# Varying a nanobody against a DsrE/DsrF-like protein

The surface this nanobody covers lies on a DsrE/DsrF-like family protein from Bacillales. It spans strands, a helix and neighbouring loops, with charged and polar side chains among hydrophobic ones.

Target sequence: MHIGIMITAAPGSASLFTAERLIRAVLARQWNISLFFMDNGVQAMNRFLPLLTDGQPPSSENRLQCIVCAHNCEERGIQISSEIKAGSQADWARIVNEAERVMVFG

Starting nanobody: DVQLVESGGGVVQPGGSLRLSCVASGYTSGIFLMGWYRQAPGKEREKVAHIWDTGSANYADSAKGRFTISRDESKNTVYLQMNSLRPEDTAAYYCRADVGFFGPSYWGQGTLVTVSS

The two are predicted to dock like this:
């Protein structure tokens, strides 16, 4: 099962808190998540770094992929962690094509 | 299925350089991620570097500053430029390709790199 999640909600929002709880529950089911940050959501990407496999050898256990809109990061002077793919809305379109379900938290 | 063929391995003295190449064939969809892994005798296979289809890259700590991963325009070939090689870089180097966000993953047969004086 592959779920795509877009985050546009800023840190401190109830929407982001809900998204984080949902993501942990989905990962506990051993389902796959593509997590895409854009707009003000780019400010939240580092909150999810502890959920990523930290670049260790290939593992079937890596069920979370994080992608961030590079343009929105540049606009805000935000550095992108090397564990997160610097991408664009083209990556979101690809997620929509590949995921069985998509959700937006704004 | 994707088939991966590595080349560029060899024997080099400490401080030397090698450039590994990996050519992908047989796939019908875009490859999401390509990377280089290595396995020294008696050790587990470990990531050296990977590169997403957008060109952004991630490096293991042991590779940072010495190795550069790159991917050509067609996304069918990935390179690993290895500079300032050390004896501890001696290993079999394997190419990996992931077709989707979560696999399937494909592996090459490996190319041997030996760094010794």
């Amino acid at each position: 099962m592959h779920i795509g999640i877009m985050i546009t909600a800023a840190p401190g929002s109830a929407s982001l808190f809900t998204a984080e709880r949902l993501i942990r529950a989905v990962l506990a089911r051993q389902w796959n998540i593509s997590l895409f940050f854009m707009d003000n959501g780019v400010q939240a990407m580092n909150r999810f770094l502890p959920l990523l496999t930290d670049g260790q050898p290939p593992s079937s256990e890596n069920r979370l992929q994080c992608i961030v809109c590079a343009h929105n990061c540049e606009e805000r002077g935000i550095q992108i962690s090397s564990e997160i793919k610097a991408g664009s809305q083209a990556d979101w379109a690809r997620i929509v094509n590949e995921a069985e379900r998509v959700m937006v938290f704004g | 299925d994707v088939q991966l063929v590595e080349s560029g391995g060899g024997v080099v003295q400490p401080g030397g350089s090698l450039r590994l190449s990996c050519v992908a064939s047989g796939y019908t969809s875009g490859i999401f991620l390509m990377g280089w892994y290595r396995q020294a005798p008696g050790k587990e296979r470990e990531k050296v570097a990977h590169i997403w289809d957008t060109g952004s890259a991630n490096y293991a700590d042991s590779a940072k500053g010495r190795f550069t991963i790159s991917r050509d325009e067609s996304k069918n070939t990935v390179y690993l430029q290895m500079n300032s090689l050390r004896p501890e870089d001696t290993a079999a180097y394997y190419c990996r390709a992931d077709v989707g966000f979560f696999g399937p993953s494909y592996w090459g047969q490996g190319t041997l790199v030996t760094v010794s004086s």

All structures and binding effects here are computed estimates that only experiments could confirm. Numbering is sequential along each chain and follows no antibody scheme. Each variant is compared with its parent, the best design so far.

## 1. Asp53Met

Asp53, in the binder's CDR2, forms salt bridges with target Lys85 and Arg94, close to the like-charged Asp91. Methionine is predicted to impair binding severely. The variant has no reliable pose, but losing the salt bridges probably outweighs any relief from repulsion.

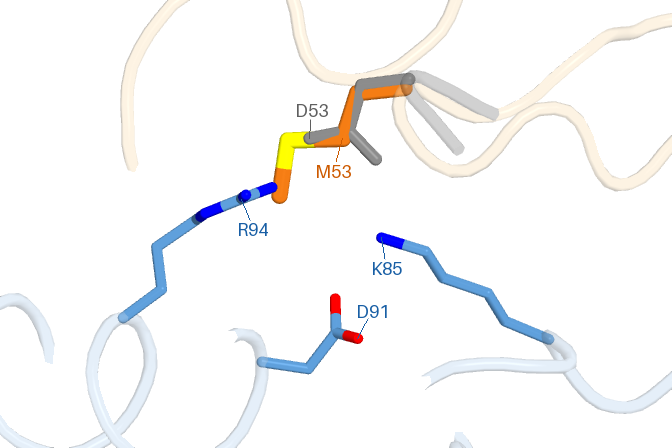
Asp53Met laid onto the parent's pose, with the old side chain gray, the new one orange, and target Lys85, Asp91 and Arg94 blue. In every panel, a dashed line is a polar contact in that particular model; a bond that most other predictions lack is treated as absent in the text.

## 2. Asp53Glu, Thr54Gly, Ser56Val

Beside the salt-bridging Asp53, Thr54 rests on target Lys85 and hydrogen-bonds to the Ala86 backbone, while Ser56 grazes both. Together, the replacements are predicted to impair binding. The new contacts are uncertain. Glutamate keeps the charge, so its extra length, glycine's flexibility or valine's branching could be responsible.

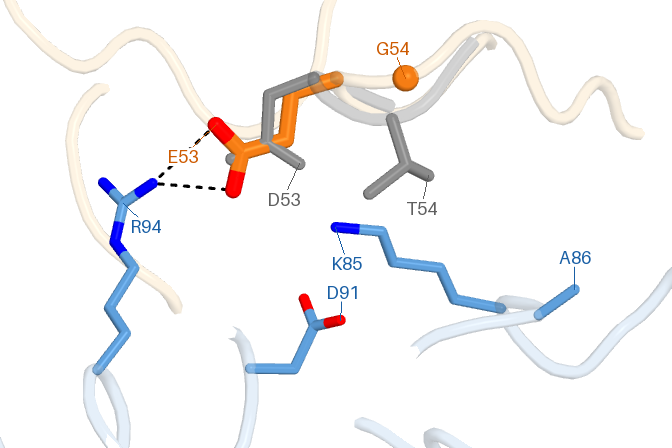
Asp53Glu and Thr54Gly with target Lys85, Ala86, Asp91 and Arg94.

## 3. Asp53Arg

This replacement reverses the charge that pairs with target Lys85 and Arg94. The prediction is greatly impaired binding. No dependable pose emerges, plausibly because arginine repels both former partners.

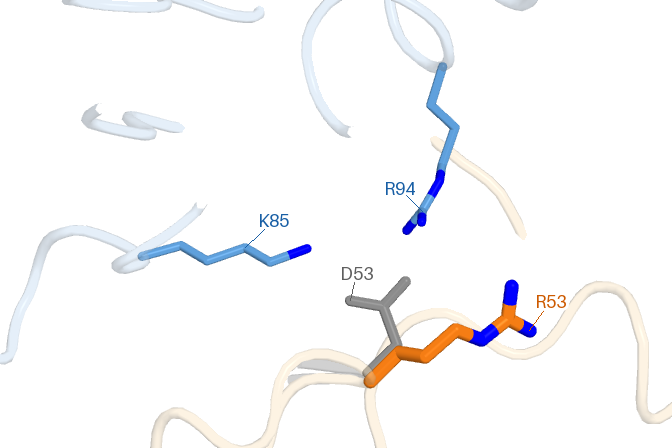
Asp53Arg laid onto the parent's pose, beside target Lys85 and Arg94.

## 4. Trp52Glu

Trp52 in CDR2 lies against target Lys85. Glutamate is predicted to impair binding, so the starting design remains the parent. The pose is unresolved, but a broad ring against lysine's hydrocarbon stem may be worth more here than another negative charge.

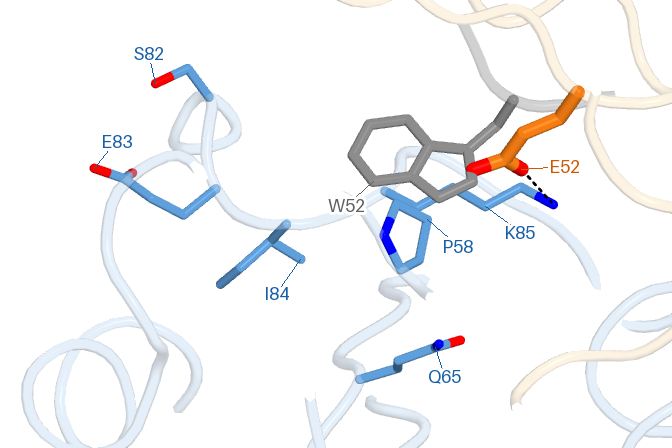
Trp52Glu with target Ser82, Glu83, Ile84 and Lys85.

## 5. Phe32Asn, Phe101Tyr

The binder's Phe32, in CDR1, only brushes target Gln65, Lys85 and Arg94. Phe101 in CDR3 sits against target His2, Ile67, Arg94, Ile95 and Glu98. The pair is predicted to improve binding and is carried forward.

In a shifted pose, binder Asn32 hydrogen-bonds to target Gln65 and Lys85. Tyr101 keeps most of the ring packing and hydrogen-bonds to target Lys85, Asp91 and, through its own backbone, Glu98. Binder Phe102 gains packing, while Thr54 and Asn58 lose bonds to the target backbone. Giving polar partners to a polar patch probably helps, though neither replacement can be credited alone.

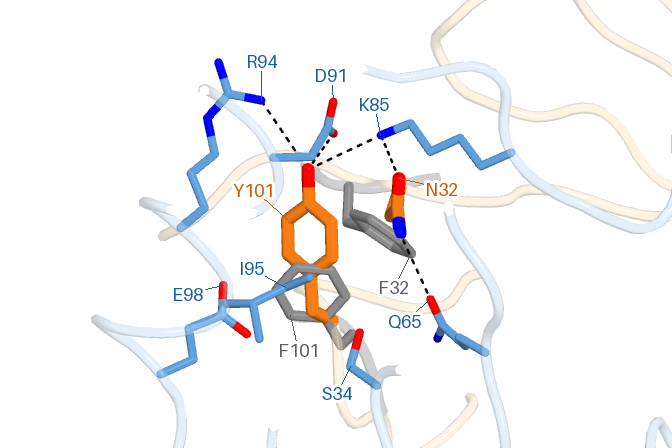
Phe101Tyr and Phe32Asn with target Gln65, Lys85, Asp91, Arg94 and Glu98.

## 6. Asn58Lys, Phe102Asn

Asn58 in CDR2 hydrogen-bonds to target Ser82. Phe102 in CDR3 nestles among target His2, Ile3, Asn32, Ile33, Ser34, Ile95, Glu98 and Ala99. Replacing both is predicted to impair binding sharply, leaving no trustworthy pose. A small amide probably cannot fill the ring's space, and lysine may forfeit the Ser82 bond.

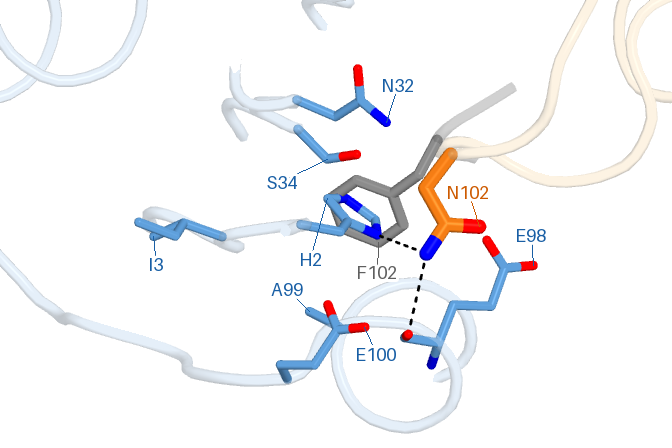
Phe102Asn with target His2, Ile3, Asn32, Ser34 and Glu98.

## 7. Arg96Gln

Arg96 in CDR3 makes only glancing contact with target Asn62. Glutamine is predicted to improve binding, and this variant becomes the parent.

Gln96 itself merely skims target Pro58. Elsewhere, the binder's Gly30 backbone gains a hydrogen bond to target Arg94, and binder Tyr37 settles against target Pro57 and Pro58. The benefit seems indirect: removing a long, charged side chain may let this target loop fit more closely.

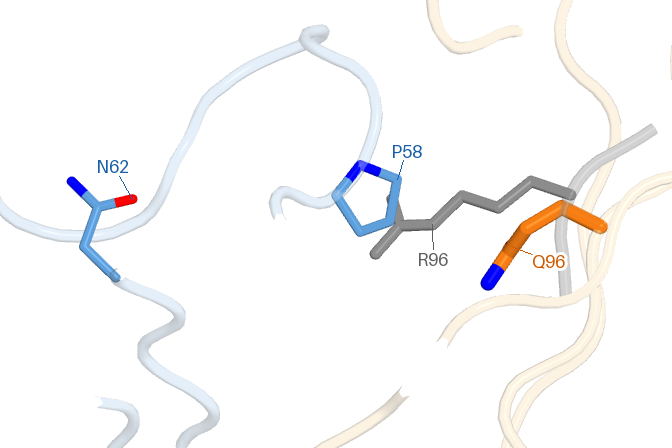
Arg96Gln with target Pro58 and Asn62.

## 8. Phe102Trp

Binder Phe102 sits between the target's strands, at His2 and Ser34, and its helix, at Ile95 and Glu98. Enlarging the ring is predicted to impair binding severely. No reliable pose results, suggesting that tryptophan does not fit as this parent presents it.

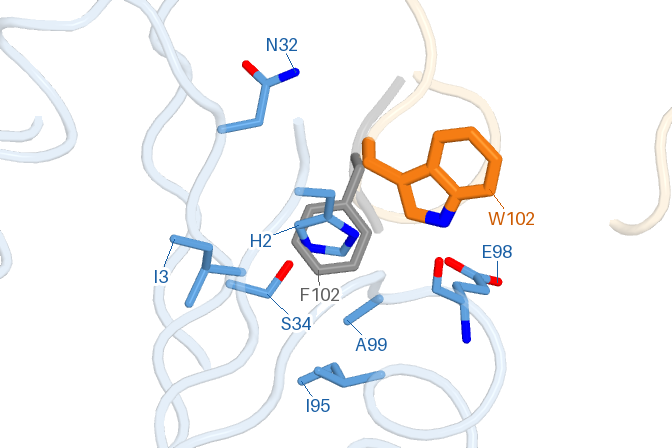
Phe102Trp with target His2, Ser34, Ile95 and Glu98.

## 9. Phe102Ile

The same phenylalanine, wedged between strands and helix, gives way to a smaller, branched side chain. Predicted binding is greatly impaired. Ile102 retains contact only with target His2 and Glu98, and hydrogen bonds to target Arg94 and Gln65 disappear elsewhere. Hydrophobicity apparently cannot substitute for the ring's reach and flat shape.

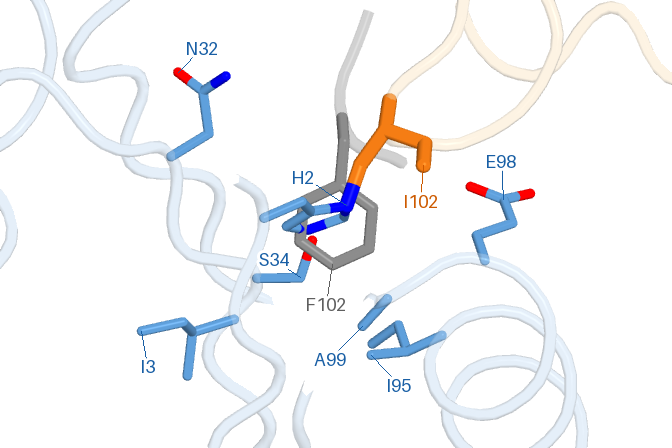
Phe102Ile with target His2, Ile3, Ser34, Ile95 and Glu98.

## 10. Asn58Tyr, Gln96Arg, Phe102Trp

In the parent, Asn58 bonds to target Ser82, Gln96 skims target Pro58, and Phe102 lies between strands and helix. The combination is predicted to impair binding and is dropped.

The pose shifts, with Trp102 leaving the helix for target Arg63, Leu64 and Gln65 and hydrogen-bonding to Ser34. Tyr58 meets target Asp54, and Arg96 brushes target Gln56 to Pro58. Binder Asn32 loses its hydrogen bonds and Tyr37 loses target Pro57, which may outweigh the gains.

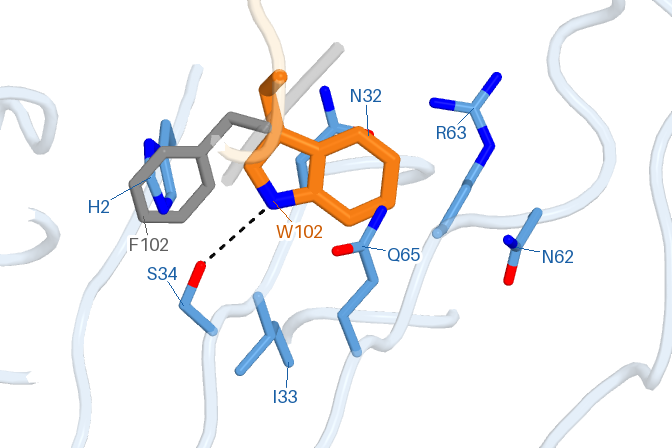
Phe102Trp with target His2, Ser34, Arg63 and Gln65.

## 11. Leu33Thr, Asn58Tyr, Phe102Trp

Leu33 in CDR1 has no lasting target contact, Asn58 bonds to target Ser82, and Phe102 spans the strands and helix. This set is predicted to improve binding and becomes the parent.

The binder repositions, and Tyr58 spreads across target Asp54, Gly55, Ser82 and Glu83. Trp102 hydrogen-bonds to target Ser34 and contacts His2, Asn32, Ile33, Pro58 and Asn62 through Gln65. Binder His50 gains packing against target Gly55, while Thr33 still makes no stable contact.

This variant differs from variant 10 only in having Thr33 and Gln96. Either or both may help seat the large rings, which could explain why tryptophan works here but not alone.

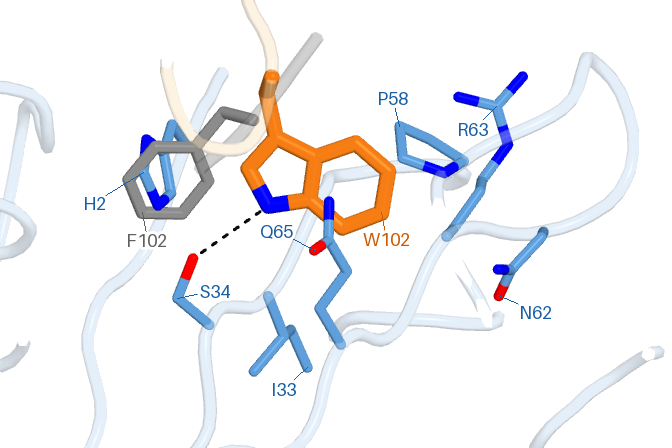
Phe102Trp with target His2, Ser34, Pro58, Asn62, Arg63 and Gln65.

## 12. Thr33Ile, Tyr58Asn, Tyr101Phe

Binder Thr33 has no regular partner, Tyr58 bridges target loops, and Tyr101 hydrogen-bonds to target Lys85 and Asp91. These replacements are predicted to impair binding greatly.

Phe101 keeps its backbone bonds and much of the packing but lacks the hydroxyl's bonds. Asn58 bonds only to target Ser82, and Ile33 remains unengaged. Both lost tyrosines are plausible causes, though an internal effect at position 33 cannot be excluded.

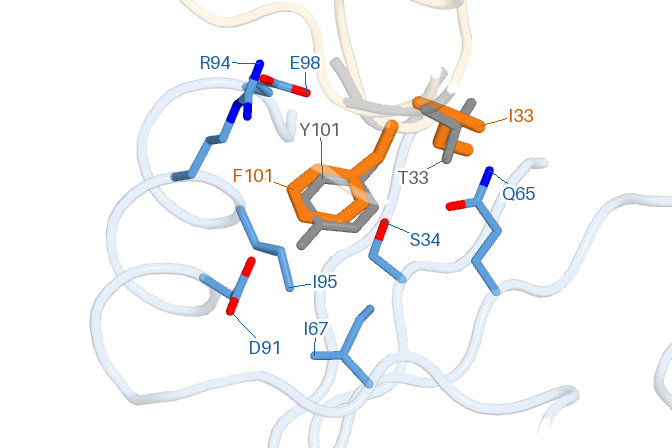
Tyr101Phe and Thr33Ile with target Gln65, Ile67, Asp91 and Arg94.

## 13. Thr33Leu, Asp53Ser, Asp98His

Binder Thr33 lacks a steady contact, Asp53 pairs with target Lys85 and Arg94, and Asp98 in CDR3 grazes target Pro57 and Pro58. A large impairment of binding is predicted, with no dependable pose. Loss of the salt bridges would fit the earlier results at position 53, although the other replacements may contribute.

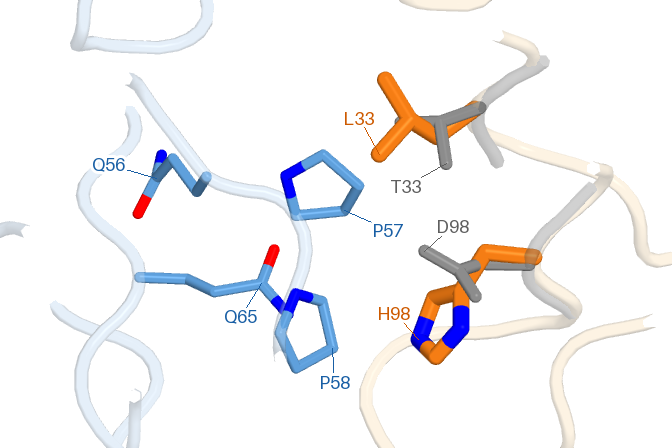
Asp98His and Thr33Leu laid onto the parent's pose, with target Gln56, Pro57, Pro58 and Gln65.

## 14. Asn32Tyr, Tyr58Thr

Binder Asn32 hydrogen-bonds to target Lys85, and Tyr58 covers target Asp54, Gly55, Ser82 and Glu83. The pair is predicted to impair binding severely. The new contacts cannot be placed reliably, but tyrosine may crowd position 32 while threonine is probably too short to span the loops.

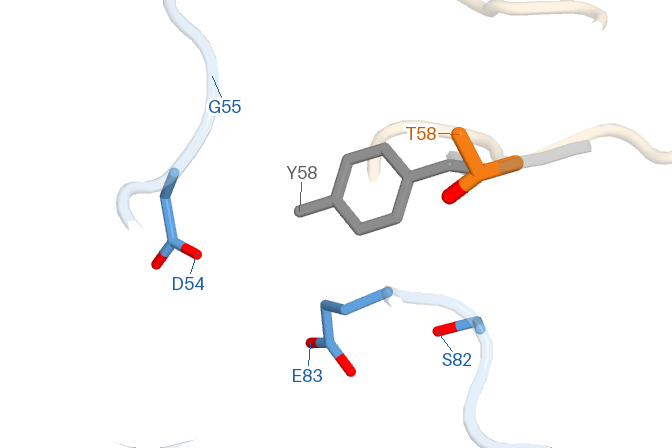
Tyr58Thr with target Asp54, Gly55, Ser82 and Glu83.

## 15. Thr54Asn, Tyr101Pro

Binder Thr54 touches target Lys85 and bonds to the Ala86 backbone. Tyr101 lies against target Ile67, Arg94 and Ile95 and bonds to Gln65, Lys85, Asp91 and Glu98. Binding is predicted to be greatly impaired.

In the altered pose, Asn54 keeps the Ala86 bond, but Pro101 touches only target Gln65. Proline lacks the aromatic ring, hydroxyl and backbone NH, making it the likelier cause.

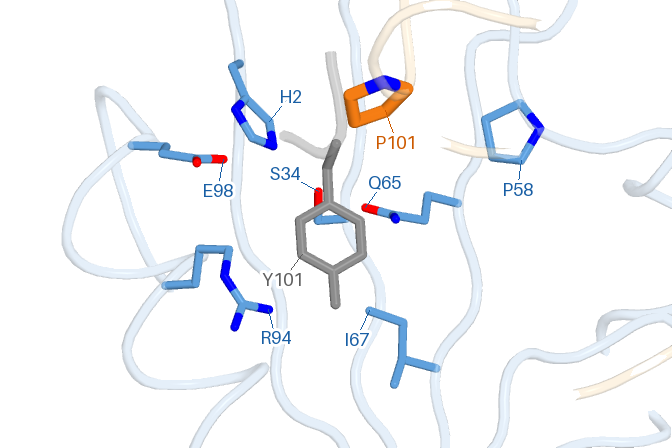
Tyr101Pro with target Gln65, Ile67, Arg94 and Glu98.

## 16. Tyr58Thr, Asp98Ile

Binder Tyr58 spans the target loops around Gly55 and Ser82, while Asp98 just reaches target Pro57 and Pro58. Replacing both is predicted to impair binding sharply.

Ile98 now sits against both prolines, but Thr58 scarcely reaches target Gly55 and Ser82. Binder His50 loses its packing against Gly55, and Ser56 its bond to target Ala86. The added hydrophobic contact apparently cannot offset a loosened CDR2.

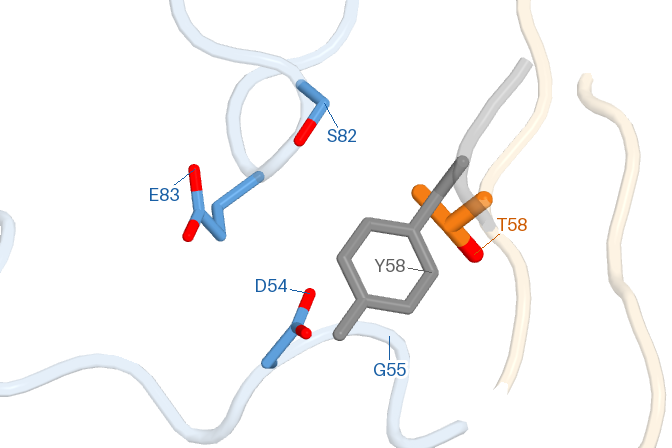
Tyr58Thr beside target Asp54, Gly55, Ser82 and Glu83.

## The resulting design

Variant 11 is the best overall, with predicted binding greatly improved over the start. It carries Phe32Asn, Leu33Thr, Asn58Tyr, Arg96Gln, Phe101Tyr and Phe102Trp.

Final nanobody: DVQLVESGGGVVQPGGSLRLSCVASGYTSGINTMGWYRQAPGKEREKVAHIWDTGSAYYADSAKGRFTISRDESKNTVYLQMNSLRPEDTAAYYCQADVGYWGPSYWGQGTLVTVSS

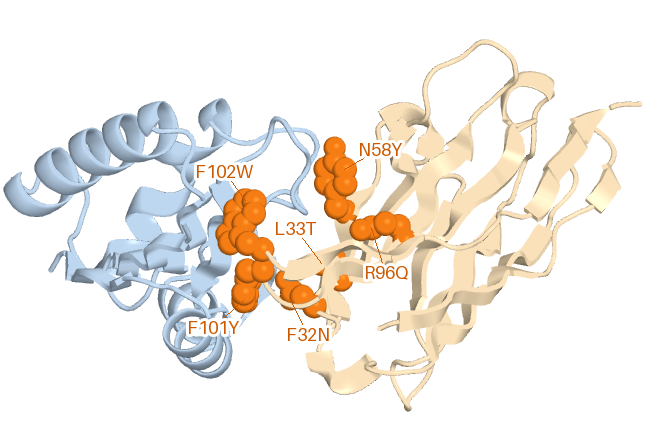
The final complex, with the target pale blue, the binder pale orange and side chains that differ from the start as orange spheres.

## What this target wants

Around target Lys85, the predictions favor a cluster of binder partners: aspartate at 53 for salt bridges to Lys85 and Arg94, tryptophan at 52 for packing, and a small amide at 32 for hydrogen bonding.

They also favor aromatic side chains with polar groups. Tyrosine at 101 lies against the target helix and bonds to Lys85 and Asp91, while tyrosine at 58 bridges target loops. Position 102 prefers a ring, with tryptophan favored only alongside Thr33, Tyr58 and Gln96. Several of these preferences rest on combined replacements, and glutamine at 96 suggests that even a marginal position can shape the fit.

The predictions disfavor removing or reversing the charge at 53, trading Trp52 for an acid, restoring arginine at 96, and putting small or nonaromatic residues at 58, 101 or 102.